# Mutating a minibinder against MlaB

The target was the intermembrane phospholipid transport system binding protein MlaB, from Pseudomonadota.

Target sequence: MSESLSWMQTGDTLALSGELDQDVLLPLWEMREEAVKGITCIDLSRVSRVDTGGLALLLHLIDLAKKQGNNVTLQGVNDKVYTLAKLYNLPADVLPR

Starting binder sequence: MSEKERILEEKIEELAKKLSPKQREKFLKKAEAQKEFVLSQIDLIEEKVFKNRPPEQKILTRKFLMDLLKMALRQIRKEFEKIIKEDQ

This is the structural model for those sequences.
């Protein structure tokens, strides 16, 4: 069981809480299609830490929602998420602001 | 089979050989979940980022994929060590 990542869908927003990292992300990965169903926003304001695995999961959730017909925006993003994306030179279109 | 998939499978097999049948079943369940996640991310990144991108962007994206592979290998070893420790 993950000790430090949880999520909740409120309206059309998927709110993540805790740490978004490789150690704890698999439960969200397993529920990914349900978690992003109908959403247009991912709220990261309660996310305290992000690593490379967490960034990859975030990119996948955005893409999965798009494949379900929804464009997703990000809310409450810590600059560290964008710093990681810049470190890897990821295009802006895979991680919108 | 991709090179990264082979690397993950070989590490999982190497560690699984050192476990009893019961330990192996528990290890494989968790190790295969880590492998599936990482390979899915690698596939997405290769589809979304590598295709139609200039060479300089591919170099840094390759680092991203290697860092994901390294993290998966670390998690697989951590699970192995946890299982060994539980039986002491």
């Amino acid at each position: 069981m993950s000790e430090s990542l949880s999520w909740m869908q409120t309206g059309d927003t998927l709110a993540l809480s805790g740490e978004l990292d490789q150690d704890v992300l698999l439960p969200l990965w397993e529920m990914r299609e349900e978690a992003v169903k109908g959403i247009t926003c991912i709220d990261l304001s309660r996310v305290s830490r992000v690593d490379t695995g967490g960034l990859a999961l975030l990119l996948h959730l955005i893409d999965l929602a798009k494949k379900q017909g929804n464009n997703v925006t990000l809310q409450g993003v810590n600059d560290k998420v964008y710093t990681l994306a810049k470190l890897y030179n990821l295009p802006a279109d895979v991680l919108p602001r | 089979m991709s090179e990264k998939e082979r690397i993950l499978e070989e590490k999982i097999e190497e560690l699984a050989k050192k476990l009893s049948p019961k330990q192996r079943e528990k290890f494989l369940k968790k190790a295969e979940a880590q492998k599936e996640f990482v390979l899915s991310q690698i596939d997405l990144i290769e589809e979304k980022v590598f295709k139609n991108r200039p060479p300089e962007q591919k170099i840094l994206t390759r680092k991203f994929l290697m860092d994901l592979l390294k993290m998966a290998l670390r998690q697989i070893r951590k699970e192995f060590e946890k299982i060994i420790k539980e039986d002491q």

All structures and effects on binding described here were computed, not measured in an experiment.

## 1. Q41L and I45D

Q41L with I45D was predicted to make the binder looser than the starting design. Leu41 still lay against the target's Ala56 and His60 but lacked glutamine's hydrogen bond to His60. Asp45 gave up isoleucine's light touch on target Leu59, and binder Glu36 lost hold of target Trp29. Either mutation could have been responsible, and neither was kept.

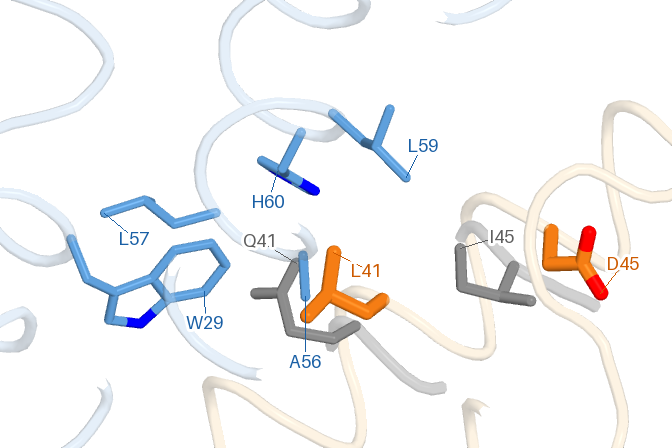
Q41L and I45D near target Ala56, Leu59 and His60, with old side chains in gray, new ones in orange and target residues in blue. The close-ups each come from a single predicted structure, whose polar contacts are dashed; the text follows the consensus of the predictions, so the two can differ.

## 2. Q57V and A72L

The Q57V/A72L mutant bound worse in the prediction and was dropped. Binder Gln57 had hydrogen-bonded to the backbone of target Asn89, which valine's nonpolar side chain only grazed. Leu72, like alanine, hardly reached target Gln22. The missing hydrogen bond may have mattered, although binder Glu36 and Phe37 also lost contact with target Trp29 and Leu26, respectively.

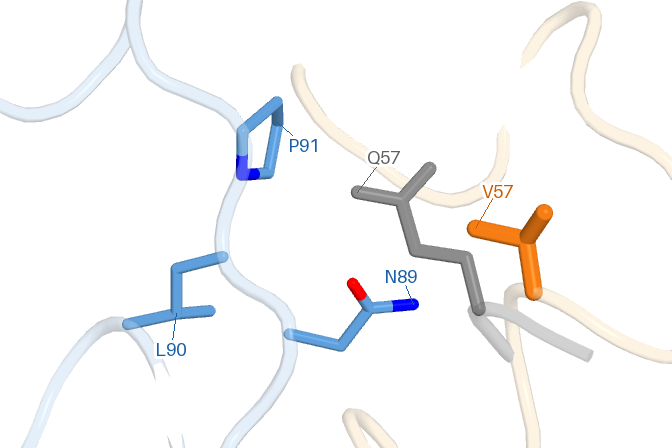
Q57V beside target Asn89, Leu90 and Pro91.

## 3. Q57N

The Q57N mutant kept about the same predicted affinity. The shorter asparagine no longer rested against target Asn89 but hydrogen-bonded to it through its own backbone, which may have compensated. The starting design remained the best so far.

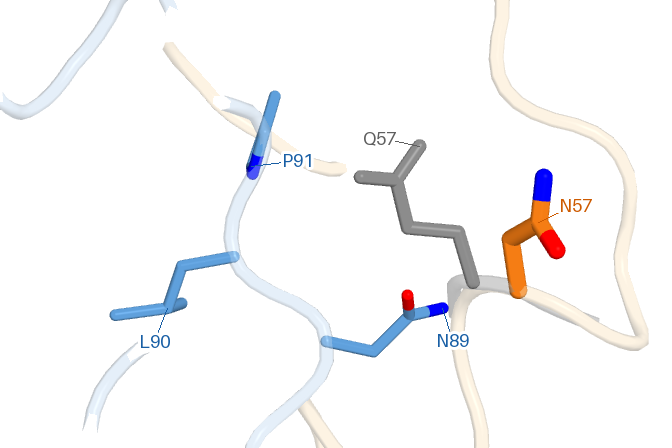
Q57N beside target Asn89, Leu90 and Pro91.

## 4. F37L

F37L made the modelled binding neither tighter nor looser and was not kept. In the binder's second helix, Phe37 had covered target Leu25, Leu26, Trp29 and Leu57. Leucine reached all but Leu57, suggesting that this hydrophobic patch did not require an aromatic ring. Nearby, binder Gln41 moved its hydrogen bond from target His60 to the backbone of Gly53.

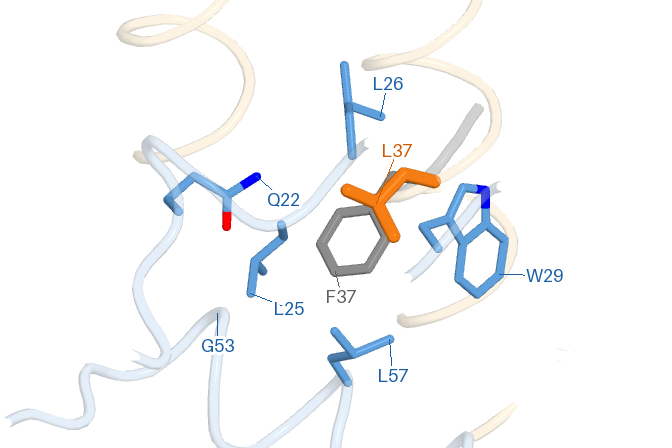
F37L among target Leu25, Leu26, Trp29 and Leu57.

## 5. R53V and K78N

The R53V/K78N mutant was predicted to bind about equally well. In the binder's loop, Val53 stayed against target Pro91 but lost arginine's salt bridge to Asp93. In the third helix, Asn78 lost lysine's salt bridge to target Asp23, while Gln57 gained a hydrogen bond to target Asn89. The pair was not carried forward.

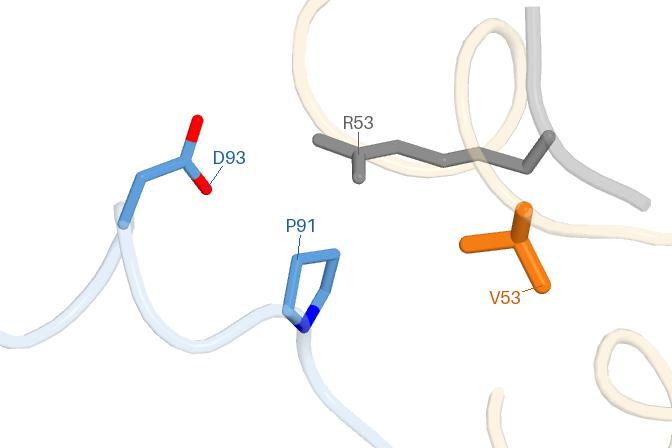
R53V near target Pro91 and Asp93.

## 6. I45E

The I45E mutant lost predicted affinity and was discarded. Binder Ile45 had brushed target Leu59, whereas glutamate found no lasting partner, and binder Phe64 came away from target Leu90. A negative charge may be costly beside this nonpolar surface, which would also fit the earlier mutant containing Asp45.

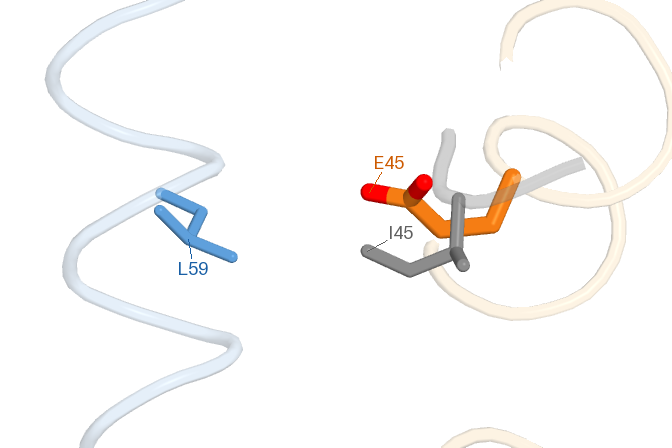
I45E near target Leu59.

## 7. L44S and L60W

L44S with L60W left the binder neither tighter nor looser in the prediction. Ser44 gave up leucine's packing against target His60 and Asp63, while the larger Trp60 added target Leu87 to the existing contacts with Tyr88 and Asn89. A loss and a gain may have cancelled out. Neither mutation was kept.

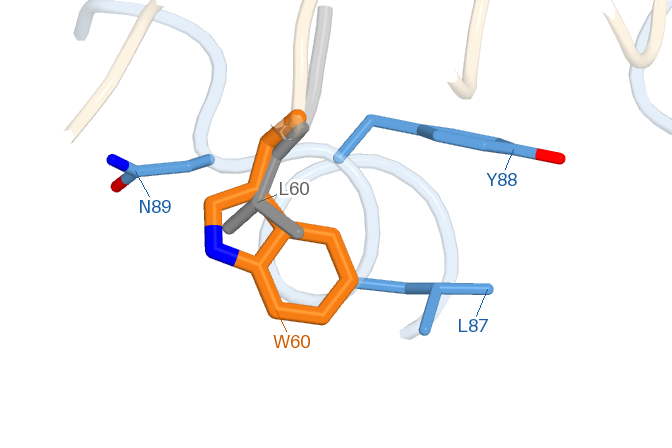
L60W beside target Leu87, Tyr88 and Asn89.

## 8. F37D

The F37D mutant was predicted to bind far worse and was dropped. It could not be placed reliably on the target, so its contacts were unknown. The likely cause was the cost of burying a charge where phenylalanine had met target Leu25, Leu26, Trp29 and Leu57.

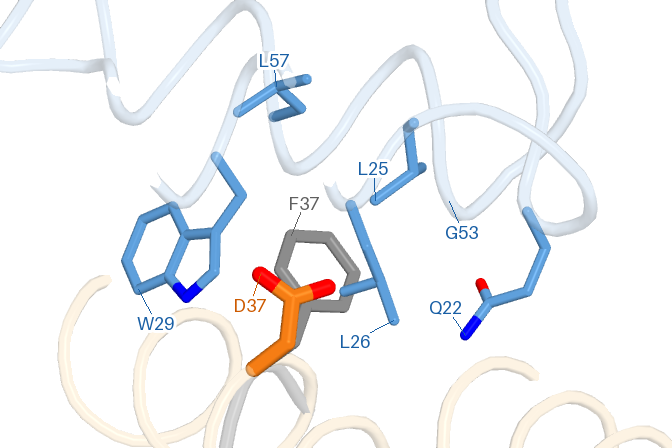
F37D overlaid on the earlier design's pose, near target Leu25, Leu26, Trp29 and Leu57.

## 9. L44S and Q75H

The L44S/Q75H mutant lost computed affinity and was set aside. Binder His75 preserved glutamine's contact with target Gln22 and hydrogen bond to Asp23, and also leaned on Asp23. Ser44 again left target Asp63 and only skimmed His60. That lost packing was a plausible cause, but L44S was never tested alone.

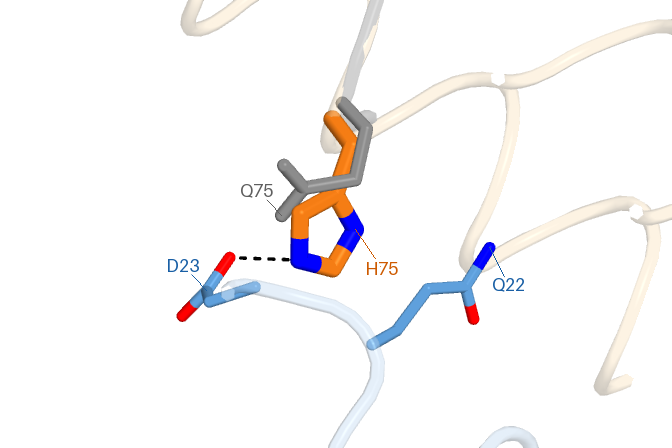
Q75H beside target Gln22 and Asp23.

## 10. F37M

F37M was predicted to make the binder tighter, and this mutant became the best design so far. Methionine held target Leu25, Leu26 and Trp29, though not Leu57, and binder Ala33 settled against Leu26. Binder Gln41 and Gln75 lost their hydrogen bonds to target His60 and Asp23, respectively. The flexible, unbranched side chain may have fitted the patch better, but leucine had reached the same residues without a gain, so contacts alone did not explain the result.

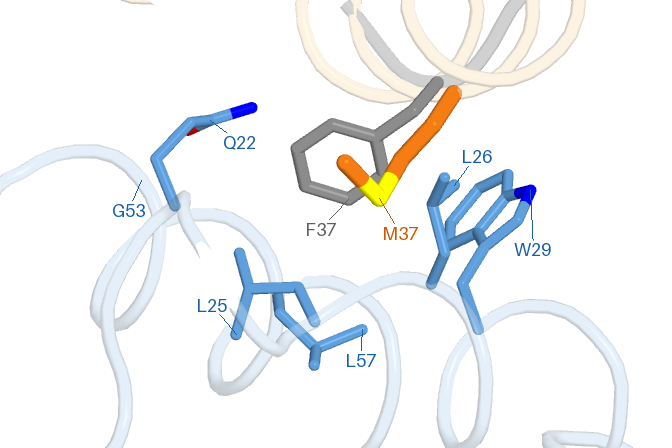
F37M among target Leu25, Leu26, Trp29 and Leu57.

## 11. T61P

The T61P mutant bound worse in the model than the best design so far and was not kept. Binder Thr61 had made no stable target contact. Proline met target Asn89, but binder Gln75 slipped off target Gln22. Lacking a backbone amide hydrogen, proline may have disturbed the binder's third helix.

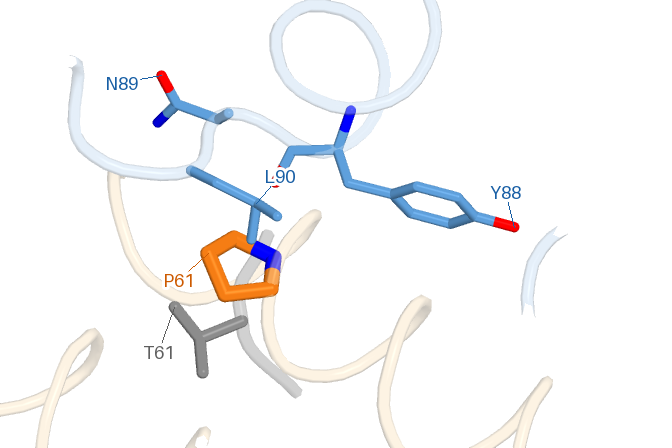
T61P near target Tyr88, Asn89 and Leu90.

## 12. L65M

The L65M mutant roughly retained its predicted affinity. Neither side chain engaged the target steadily from this third-helix position, consistent with a neutral exchange of similar hydrophobic residues. The binder kept Leu65.

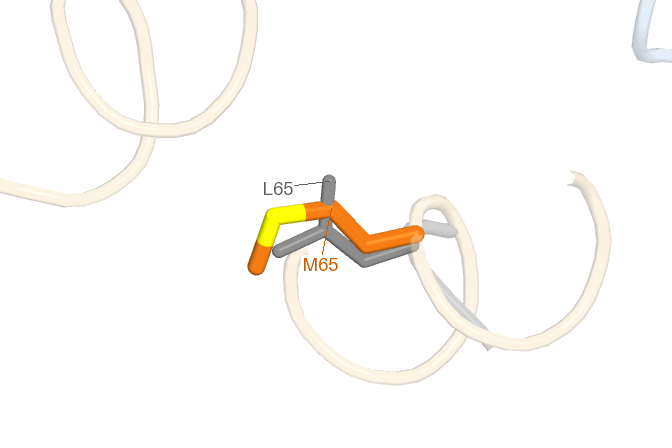
L65M, with no target residue close enough to be drawn.

## 13. Q34T and Q57K

Q34T with Q57K made predicted binding neither tighter nor looser, and neither was kept. Binder Thr34 lost the hydrogen bond to target Gln22 and most of the contact with Leu26, but binder Gln75 formed its own bond to Gln22, perhaps compensating. In the Met37 design, Gln57 was already only grazing target Asn89, and lysine did the same.

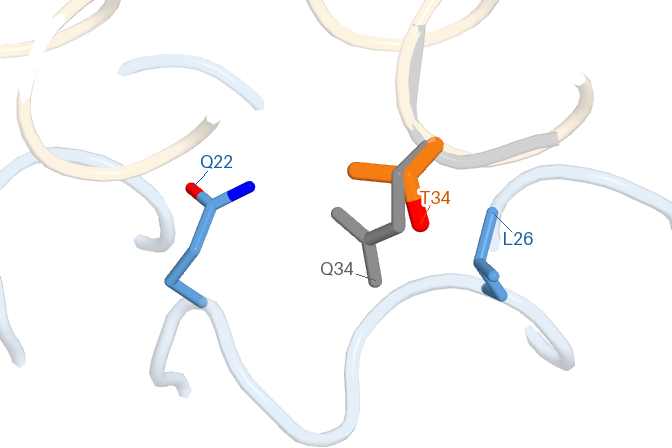
Q34T near target Gln22 and Leu26.

## 14. M37L and Q41N

The M37L/Q41N mutant was computed to bind about as well as the best design so far. Binder Leu37 covered the same target residues as methionine. Asn41 stayed against target Ala56 and added a hydrogen bond to His60, while binder Leu44 reached target Leu59. These gains may have offset a poorer fit by leucine. The pair was not adopted.

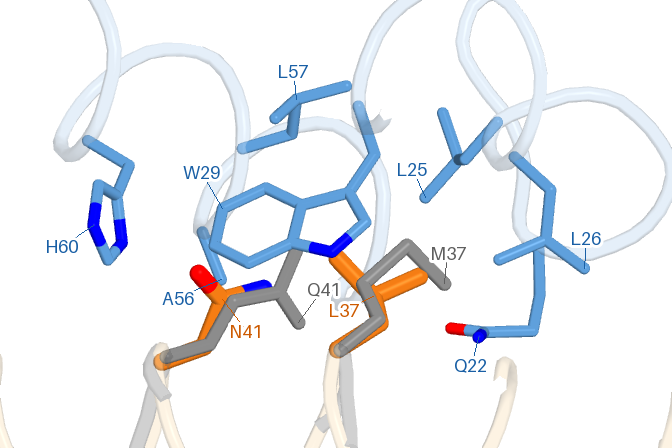
M37L and Q41N near target Leu25, Leu26, Trp29, Ala56 and His60.

## 15. R53V

The R53V mutant gained predicted affinity, and Val53 joined Met37 in the best design so far. Valine lost the salt bridge to target Asp93 and only brushed Pro91, so its own contacts did not explain the gain. Binder Gln57 again acquired a hydrogen bond to target Asn89, suggesting a helpful adjustment around the binder's loop. In mutant 5, K78N or the Phe37 background may have hidden this benefit.

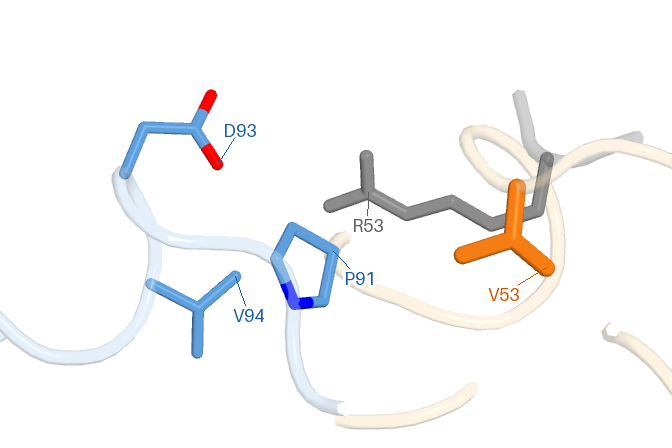
R53V near target Pro91, Asp93 and Val94.

## 16. Q41N and F80Y

Q41N with F80Y was predicted to tighten binding, and both were carried forward. Binder Gln41 had contacted only target Ala56, whereas the shorter asparagine also hydrogen-bonded to His60, as in mutant 14. Neither phenylalanine nor tyrosine at binder position 80 had a lasting target contact. The hydrogen bond was the visible explanation, but an indirect effect of Tyr80 could not be excluded.

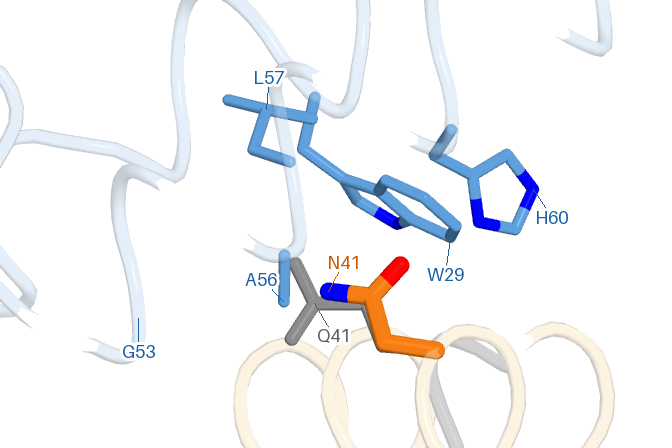
Q41N near target Gly53, Ala56 and His60.

## 17. K48I and T61P

The K48I/T61P mutant bound worse in the prediction and was dropped. Binder Ile48 traded lysine's salt bridge with target Asp63 for faint contacts with Asp63 and Val94, and binder Pro61 again met target Asn89. Because T61P had been unfavorable alone, the cost of losing the salt bridge remained uncertain.

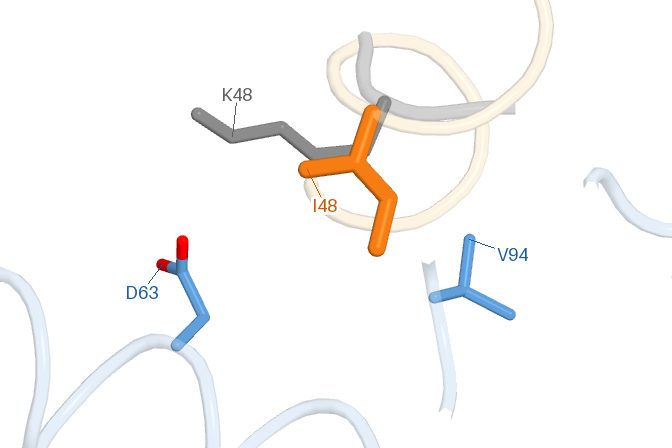
K48I near target Asp63 and Val94.

## The final design

The best design overall carried F37M, Q41N, R53V and F80Y. It was predicted to bind far better than the starting design, with a confidently modelled interface.

Final binder sequence: MSEKERILEEKIEELAKKLSPKQREKFLKKAEAQKEMVLSNIDLIEEKVFKNVPPEQKILTRKFLMDLLKMALRQIRKEYEKIIKEDQ

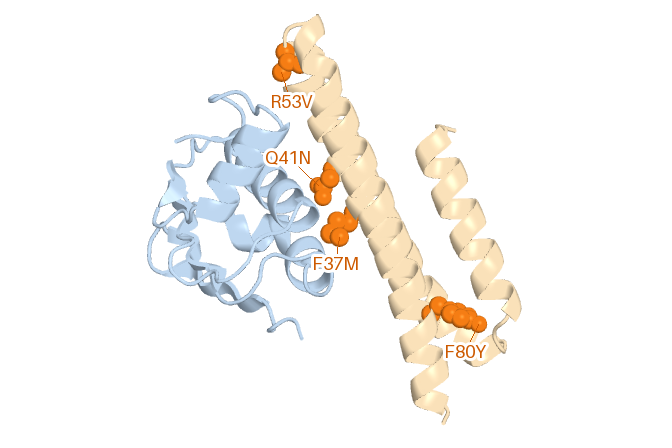
The final complex, with the target in pale blue, the binder in pale orange and the side chains that differ from the start as orange spheres.

## What MlaB wants from a binder

Along the binder's second helix, the predictions favored a hydrophobic residue at position 37 against target Leu25, Leu26 and Trp29, with methionine the best of those tried. A short polar side chain at 41 appeared to suit target His60, although asparagine was never tested alone. The final design also retained Leu44 against target Leu59 and His60, Lys48 paired with target Asp63, and Val49 against target Leu90, Pro91 and Val94. In the binder's loop, valine was favored over arginine at 53, with the polar Gln57 bonding to target Asn89.

In the third helix, binder Phe64, Leu68 and Met71 covered the surface around target Thr52, and binder Asp67 bonded to target Tyr88. These positions were never varied, so their preferences remained unknown.

The predictions argued most strongly against aspartate at binder position 37, and also against acidic residues at 45 and proline at 61.